Scientist: The target is the type IV secretion protein Rhs from Rikenellaceae, possibly a single domain of it: MKTKIFIIIILSLCGLSLPAQDKPSKSNLTVKEWNIDAGSNQKVLDHLTIYNESGKKIEEAEYDRKGQKWRKKFEYSPDGKLQRVLTYDSSNRLDNIRKFEFNELGRKKTEYVYDSKGKLKRCKVYEYSYAASGD

The starting binder is a nanobody: QVQLQESGGGLVQAGGSLRLSCAGSGRISNLDEMAWFRQAPGKEREFVSSISWFSGSTVYRDSVKGRFTIARDNAANAVYLQMNSLKPEDTAVYYCAAKTILSTEWYWGQGTQVTVSS

Predicted complex (target, then binder):
């Protein structure tokens, strides 16, 4: 009680702007979504999402009554762009890897899709053009 | 297992140049990316530069852009870092790193010391 009052006063007196307290932080957040059976009141995990310290999604999984349906892990390059997505099947075995490369403007340049053995299955190359501007 | 061996570190005066080399061996047939990281005493390891193995696309830490150049030699399974206009702030142990297509973690070399005197 007293400590919370002092914290608020100190933040105001130090001229600190209120942090994103009006918008919940995703930093180090884990979200579990549960389905509750109305008949039995049994609780069954439905979805899991995990965020890193920067508030970026690093893991996501979906479940049903049989267990995991799929799981994804998200990797970021040092400049903060989504670099790779690893997708796992219901047995938690690697199914595929998507790797993204970006151009100097931050737009996707290339997407690579690899199978579970690391073999490149396809790539998509993005081409950008602008219509000539009218005078 | 990917094994990495750095070389080319040393002592150099500010404004000078060094070229680091890293040779990969072991299970390197599925290389995806090679990179350089560095760690100054008492600091966390930080990214310096990377190169995509097949496309040749490069990424640089902002503080080294225009001064450092990463290059690859696919036939030699090697990556290089040309470091120009060196500053005392560049003093660190430099680590070579590699990822394969299937790896979720970097493989690391043992590091090479770079010391830039004022």

Numbering each chain sequentially, how does the binder sit?

Colleague: Every structure and binding effect here is inferred by computation, not observed. The nanobody lies across the target's strands and adjoining loops. In CDR1, Asp32 forms a salt bridge with target Lys99, and Glu33 hydrogen-bonds to target Gln83. In CDR2, Ser52 and Ser55 hydrogen-bond to target Glu101, while framework Phe47 rests on target Pro78.

In CDR3, the binder's own Lys99 pairs with target Glu75, and the backbones of Ile101 and Ser103 hydrogen-bond to target Arg84. Binder Ile101 also lies against target Tyr114 and Gly118, and binder Leu102 against target Lys117 and Gly118.

Scientist: Does V59M make the binder stick better?

Colleague: Yes, it greatly improves predicted binding. This CDR2 valine has no steady partner, whereas the longer, flexible methionine reaches target Ser77, Pro78 and Asp79. Covering that loop probably explains the gain. Met59 enters the working design.

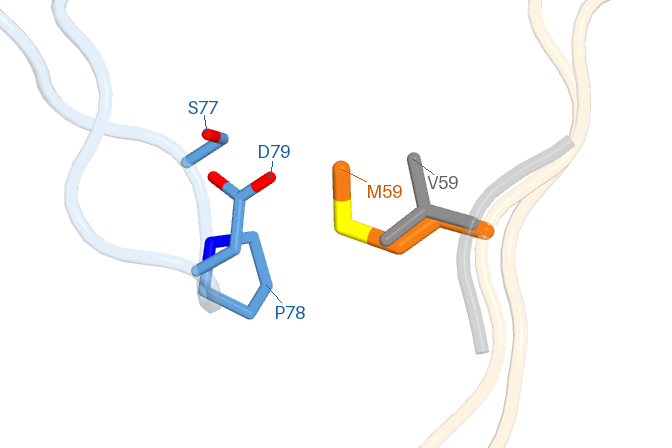
V59M beside target Ser77, Pro78 and Asp79, with the old side chain gray, the new one orange and target residues blue. In every panel, a dashed line is a polar contact in that particular model; the discussion ignores those that don't recur across predictions.

Scientist: Where does F54R stand relative to the working design?

Colleague: Ahead in predicted binding, so it is kept. In CDR2, arginine retains phenylalanine's contact with target Tyr112 and adds target Leu120, perhaps because its long stem can lie along both. Binder Glu33 also gains a salt bridge with target Lys99.

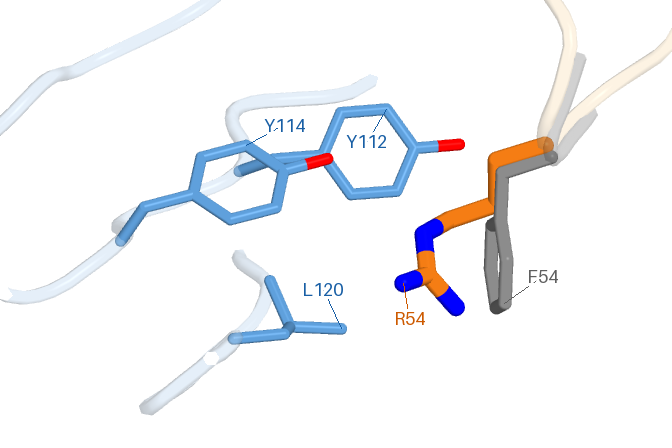
F54R with target Tyr112, Tyr114 and Leu120.

Scientist: Should S52G go into affinity maturation?

Colleague: No, it is predicted to undermine binding. Glycine lacks the hydroxyl that bonds to target Glu101, and may also loosen CDR2. The salt bridges from binder Asp32 to target Arg84 and from binder Glu33 to target Lys99 disappear too.

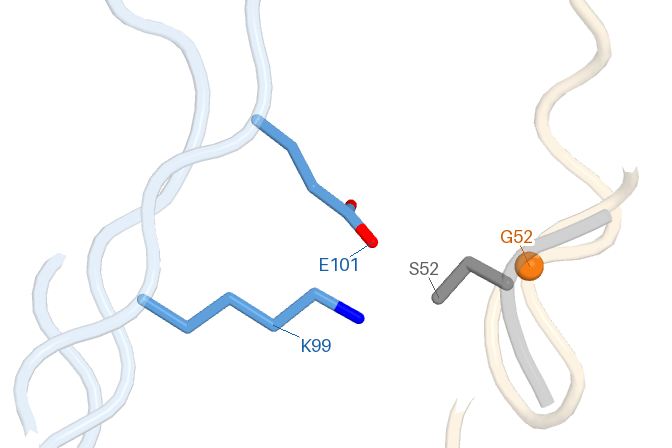
S52G with target Lys99 and Glu101.

Scientist: Can S52R out-bind the working design?

Colleague: No, it falls far short in the prediction. Arginine pairs with target Glu101, touches Gln83 and bonds to the Phe100 backbone, but brings positive charge close to target Lys99. The same CDR1 salt bridges break as with glycine. Repulsion and bulk probably outweigh the new contacts, and Ser52 stays.

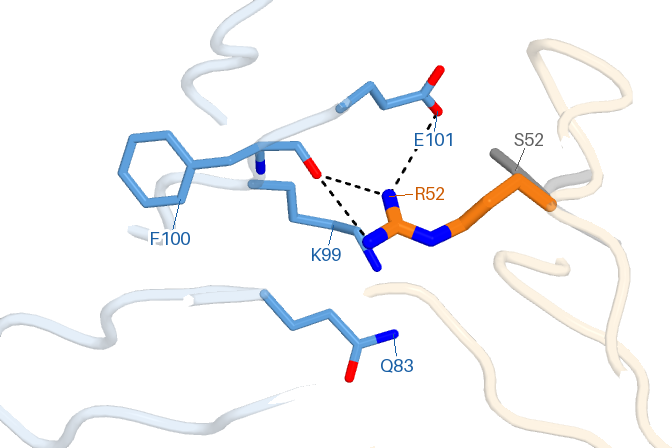
S52R among target Gln83, Lys99, Phe100 and Glu101.

Scientist: Gain, loss or no change from L102T?

Colleague: Essentially no change in computed binding. At this CDR3 position, threonine keeps target Lys117 and trades Gly118 for Leu94. Hydrogen bonds appear from binder Asn30 to the target's Lys117 backbone, binder Arg54 to target Tyr114, and the binder's Thr100 backbone to target Arg84. They bring no evident net benefit, so leucine stays.

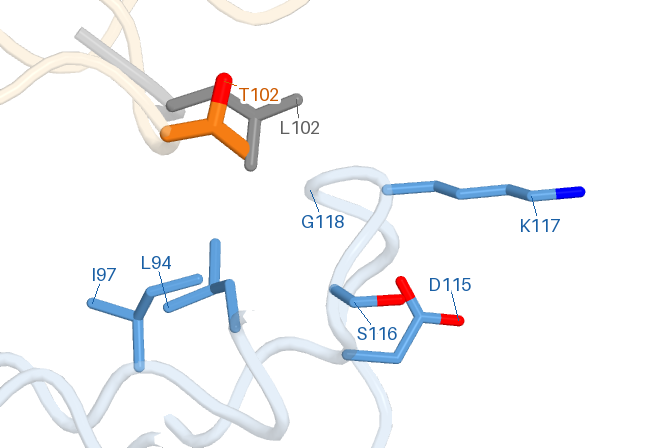
L102T near target Leu94, Lys117 and Gly118.

Scientist: Does L102F tighten the binder's hold?

Colleague: No, it makes predicted binding much worse and is dropped. Phenylalanine keeps leucine's partners and adds target Leu94 and Ser116, but neighbouring binder Ile101 loses target Gly118. The rigid ring may be too bulky to let CDR3 settle, even though it touches more residues.

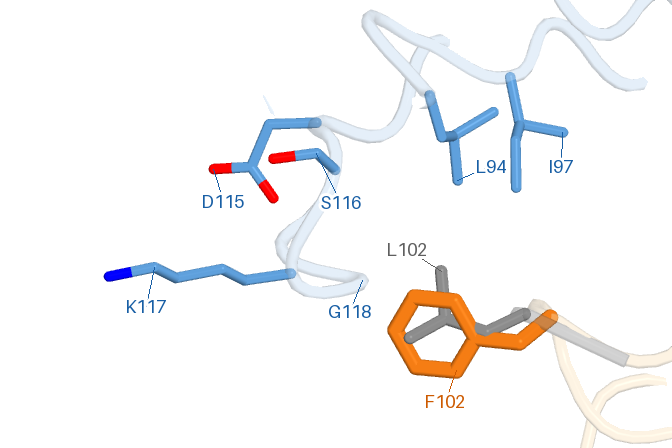
L102F near target Leu94, Ser116, Lys117 and Gly118.

Scientist: Where does T100Y stand?

Colleague: About level with the working design in predicted binding, so it is not adopted here. Either residue at this CDR3 position only grazes target Arg84, which may explain the indifference. Binder Arg54 gains a hydrogen bond to target Tyr114, while binder Ile101 loses target Gly118. That loss alone is therefore unlikely to explain the L102F result.

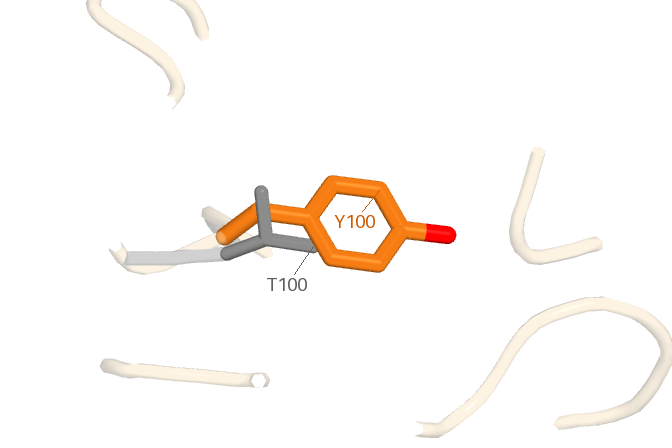
T100Y, with no target residue close enough to draw.

Scientist: Does M59V belong in the maturation round?

Colleague: No, the reversion is expected to weaken binding. Valine merely brushes target Asp79 and gives up Ser77 and Pro78. This supports the idea that reach matters here, and Met59 stays.

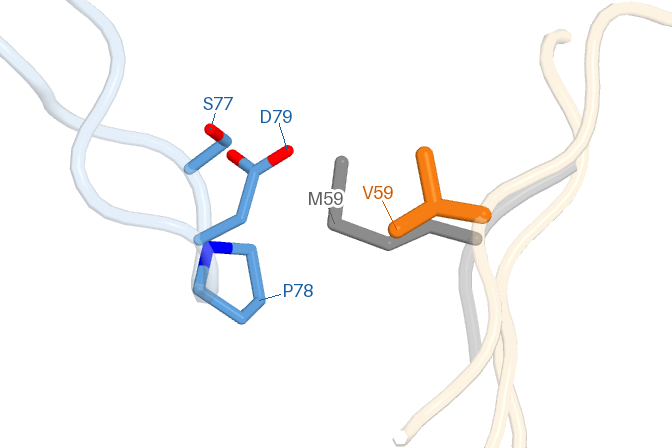
M59V beside target Ser77, Pro78 and Asp79.

Scientist: Can E33S out-bind the working design?

Colleague: No, the prediction is roughly a tie, so Glu33 remains. Serine surrenders the hydrogen bond to target Gln83 and the packing and salt bridge with target Lys99. New hydrogen bonds, from binder Asn30 to the target's Gly118 backbone and binder Ser52 to target Lys99, may compensate. A well-connected residue can still be replaceable.

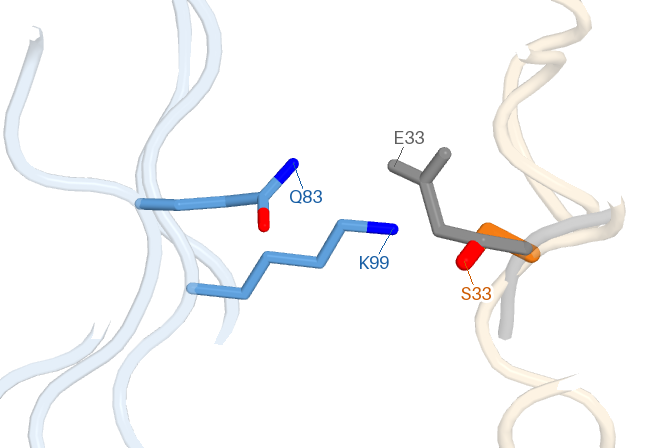
E33S with target Gln83 and Lys99.

Scientist: Gain, loss or no change from R54G?

Colleague: A predicted loss, so Arg54 stays. Glycine leaves target Tyr112 and Leu120 without this partner, and binder Glu33 loses its salt bridge to target Lys99. The position seems to need a side chain that can cover some of that surface.

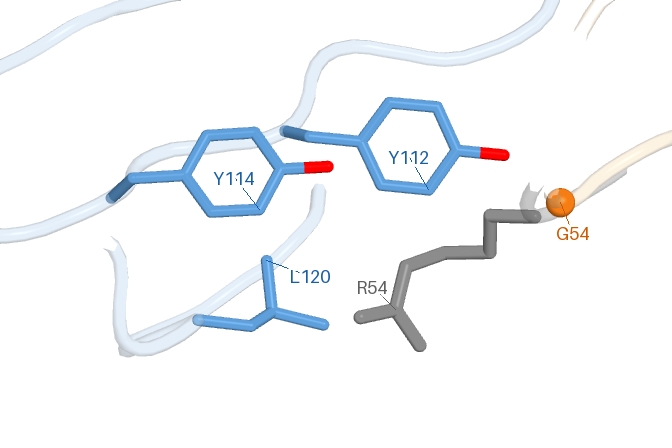
R54G with target Tyr112, Tyr114 and Leu120.

Scientist: Does D32Y make the binder stick better?

Colleague: No, modelled binding is far worse. In the working design, this CDR1 aspartate bridges target Arg84 and Lys99. Tyrosine touches both but cannot offset their charge. Binder Glu33 also loses its salt bridge, and binder Lys99 ends up near the like-charged target Arg84. Despite a new hydrogen bond from binder Ser52 to target Lys99, losing the carboxylate appears costly. Asp32 stays.

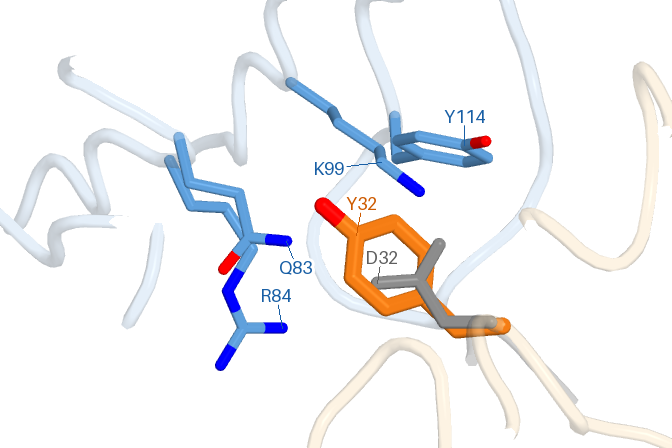
D32Y among target Gln83, Arg84, Lys99 and Tyr114.

Scientist: How does L102V compare with the working design?

Colleague: Roughly level in computed binding, and it is not kept. Like threonine, valine touches target Leu94 and Lys117 and releases Gly118. Binder Asn30 bonds to the target's Lys117 backbone and binder Arg54 to target Tyr114, while binder Glu33 loses its salt bridge. Small branched residues seem to fit, whether polar or not.

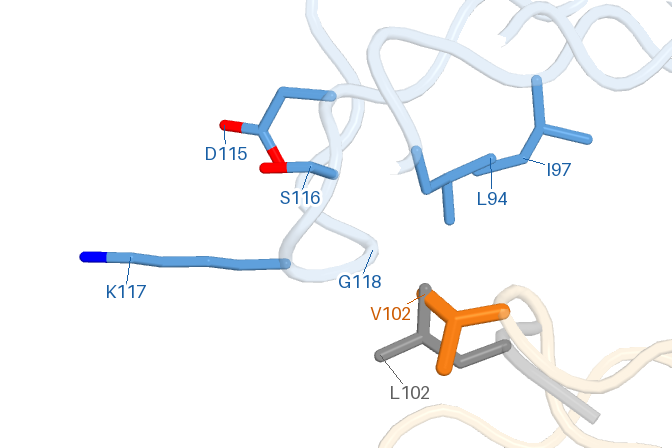
L102V near target Leu94, Lys117 and Gly118.

Scientist: Should T100Y/L102T/S103M go into affinity maturation?

Colleague: Yes, it is predicted to boost binding and becomes the working design. Binder Tyr100 still only grazes target Arg84, Thr102 swaps target Gly118 for Leu94, and Met103 keeps serine's backbone bond to target Arg84. Binder Asn30, Ser52 and Arg54 gain hydrogen bonds to the target's Lys117 backbone, Lys99 and Tyr114, respectively.

T100Y and L102T are each neutral alone, but S103M has no separate trial, so its effect cannot be told apart from cooperation among these CDR3 substitutions.

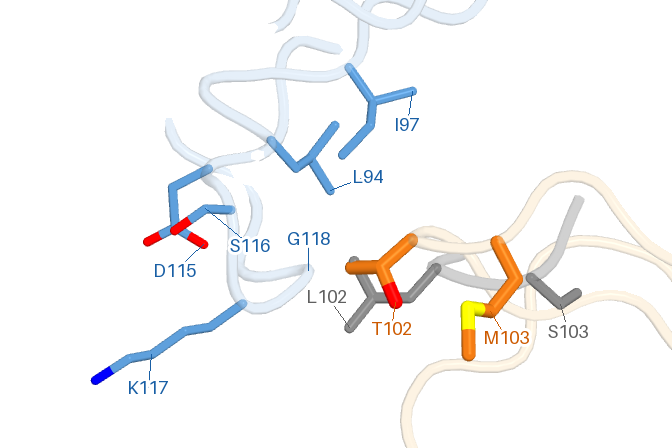
L102T and S103M with target Leu94, Ile97, Lys117 and Gly118.

Scientist: Can D32Y/E33H/M103Y out-bind that design?

Colleague: No, it is predicted to fall far short and is set aside. It removes the acids that pair with target Arg84 and Lys99, and changes a residue whose backbone bonds to that arginine. The variant cannot be placed reliably, so its contacts are unknown. D32Y is a plausible culprit given its earlier trial, but each substitution's share is unresolved.

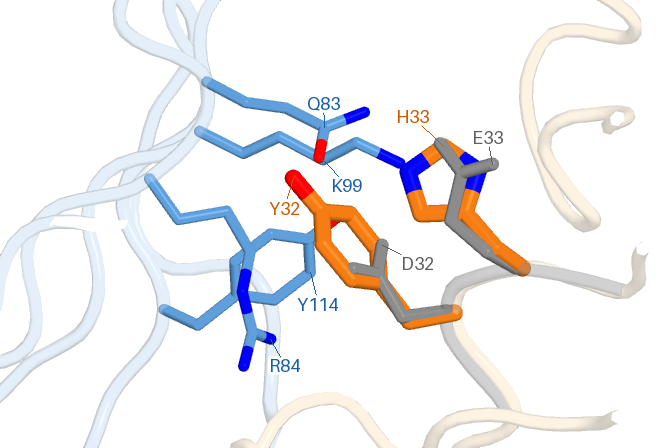
D32Y and E33H laid onto the earlier design's pose, with target Gln83, Arg84, Lys99 and Tyr114.

Scientist: Gain, loss or no change from R54I?

Colleague: No real change in predicted binding, so arginine remains. Isoleucine holds target Tyr112 but loses Leu120 and the hydrogen bond to Tyr114, while the binder's Asp32 backbone gains a bond to target Lys99. Positive charge seems dispensable here. The contacts do not clearly explain why isoleucine matches arginine when phenylalanine, in an earlier background, trails it.

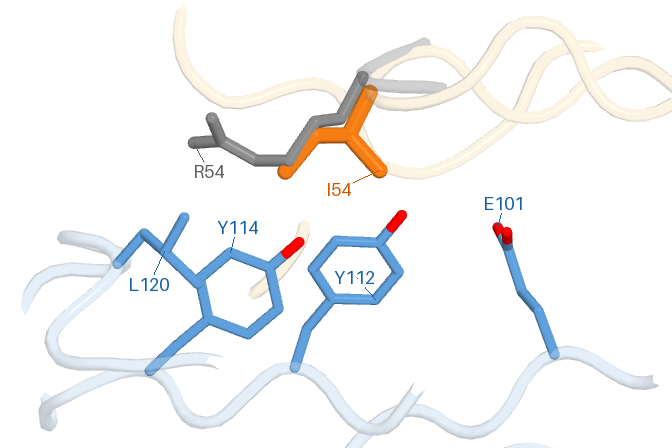
R54I with target Glu101, Tyr112, Tyr114 and Leu120.

Scientist: Does S52R help the current working design stick?

Colleague: No, predicted binding is again much worse, and serine stays. Serine now hydrogen-bonds to both target Lys99 and Glu101. Arginine pairs with that glutamate and bonds to the target's Phe100 backbone, but presses its charge against the lysine. Binder Glu33 loses its salt bridge, and binder Arg54 loses target Tyr112 and Tyr114. A small neutral hydroxyl apparently suits these opposite charges better.

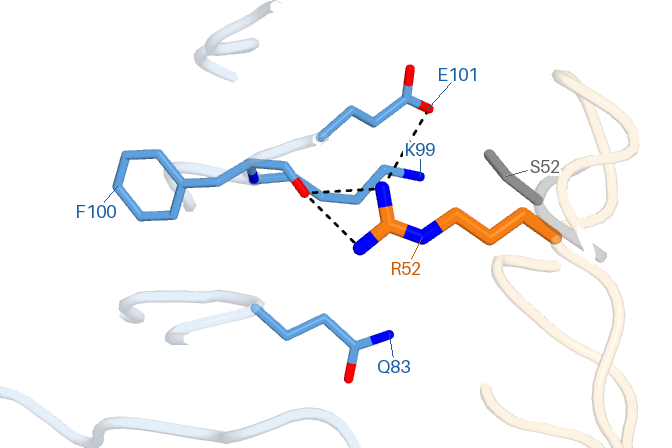
S52R with target Gln83, Lys99, Phe100 and Glu101.

Scientist: Where does Y100W stand?

Colleague: About level in modelled binding, so tyrosine stays. Tryptophan likewise only skims target Arg84, although binder Asn30 gains contact with target Gly118. The larger ring seems to have little within reach.

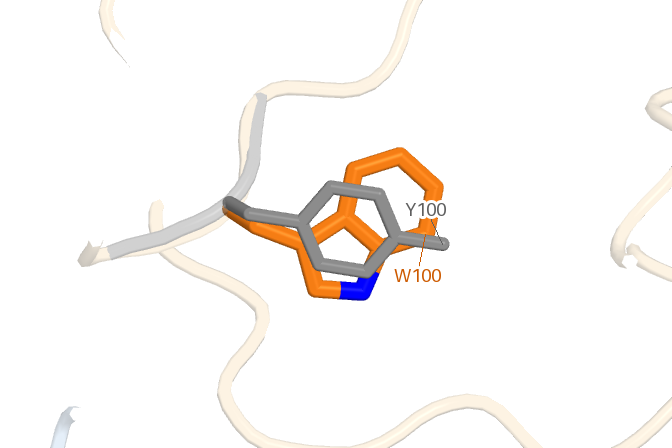
Y100W, with no target residue near enough to show.

Scientist: Which design is best overall?

Colleague: The one carrying F54R/V59M/T100Y/L102T/S103M. Its predicted binding is far better than the starting design's, and its interface is modelled with confidence. Its sequence is: QVQLQESGGGLVQAGGSLRLSCAGSGRISNLDEMAWFRQAPGKEREFVSSISWRSGSTMYRDSVKGRFTIARDNAANAVYLQMNSLKPEDTAVYYCAAKYITMTEWYWGQGTQVTVSS

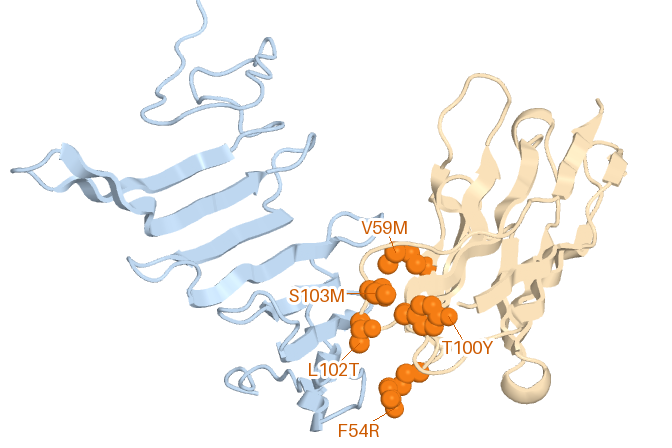
The whole final complex, with the target pale blue, the binder pale orange and side chains that differ from the start as orange spheres.

Scientist: What does this target want from a binder?

Colleague: The predictions favor an acid at binder position 32 to bridge target Arg84 and Lys99, and a small hydrogen-bonding residue at 52 beside target Lys99 and Glu101. They favor methionine's reach at 59, toward the target's Pro78 loop, and arginine or isoleucine at 54, against target Tyr112.

In CDR3, position 102 accepts leucine, valine or threonine, and Tyr100, Thr102 and Met103 are favored as a set. Binder positions 33 and 100 tolerate the single substitutions tried. Binder Phe47, Ser55, Lys99 and Ile101 also line the interface, as does Thr104 against target Leu86, but their preferences are untested.

The predictions argue against tyrosine at binder position 32, arginine at 52, glycine at 52 or 54, valine at 59 and phenylalanine at 102.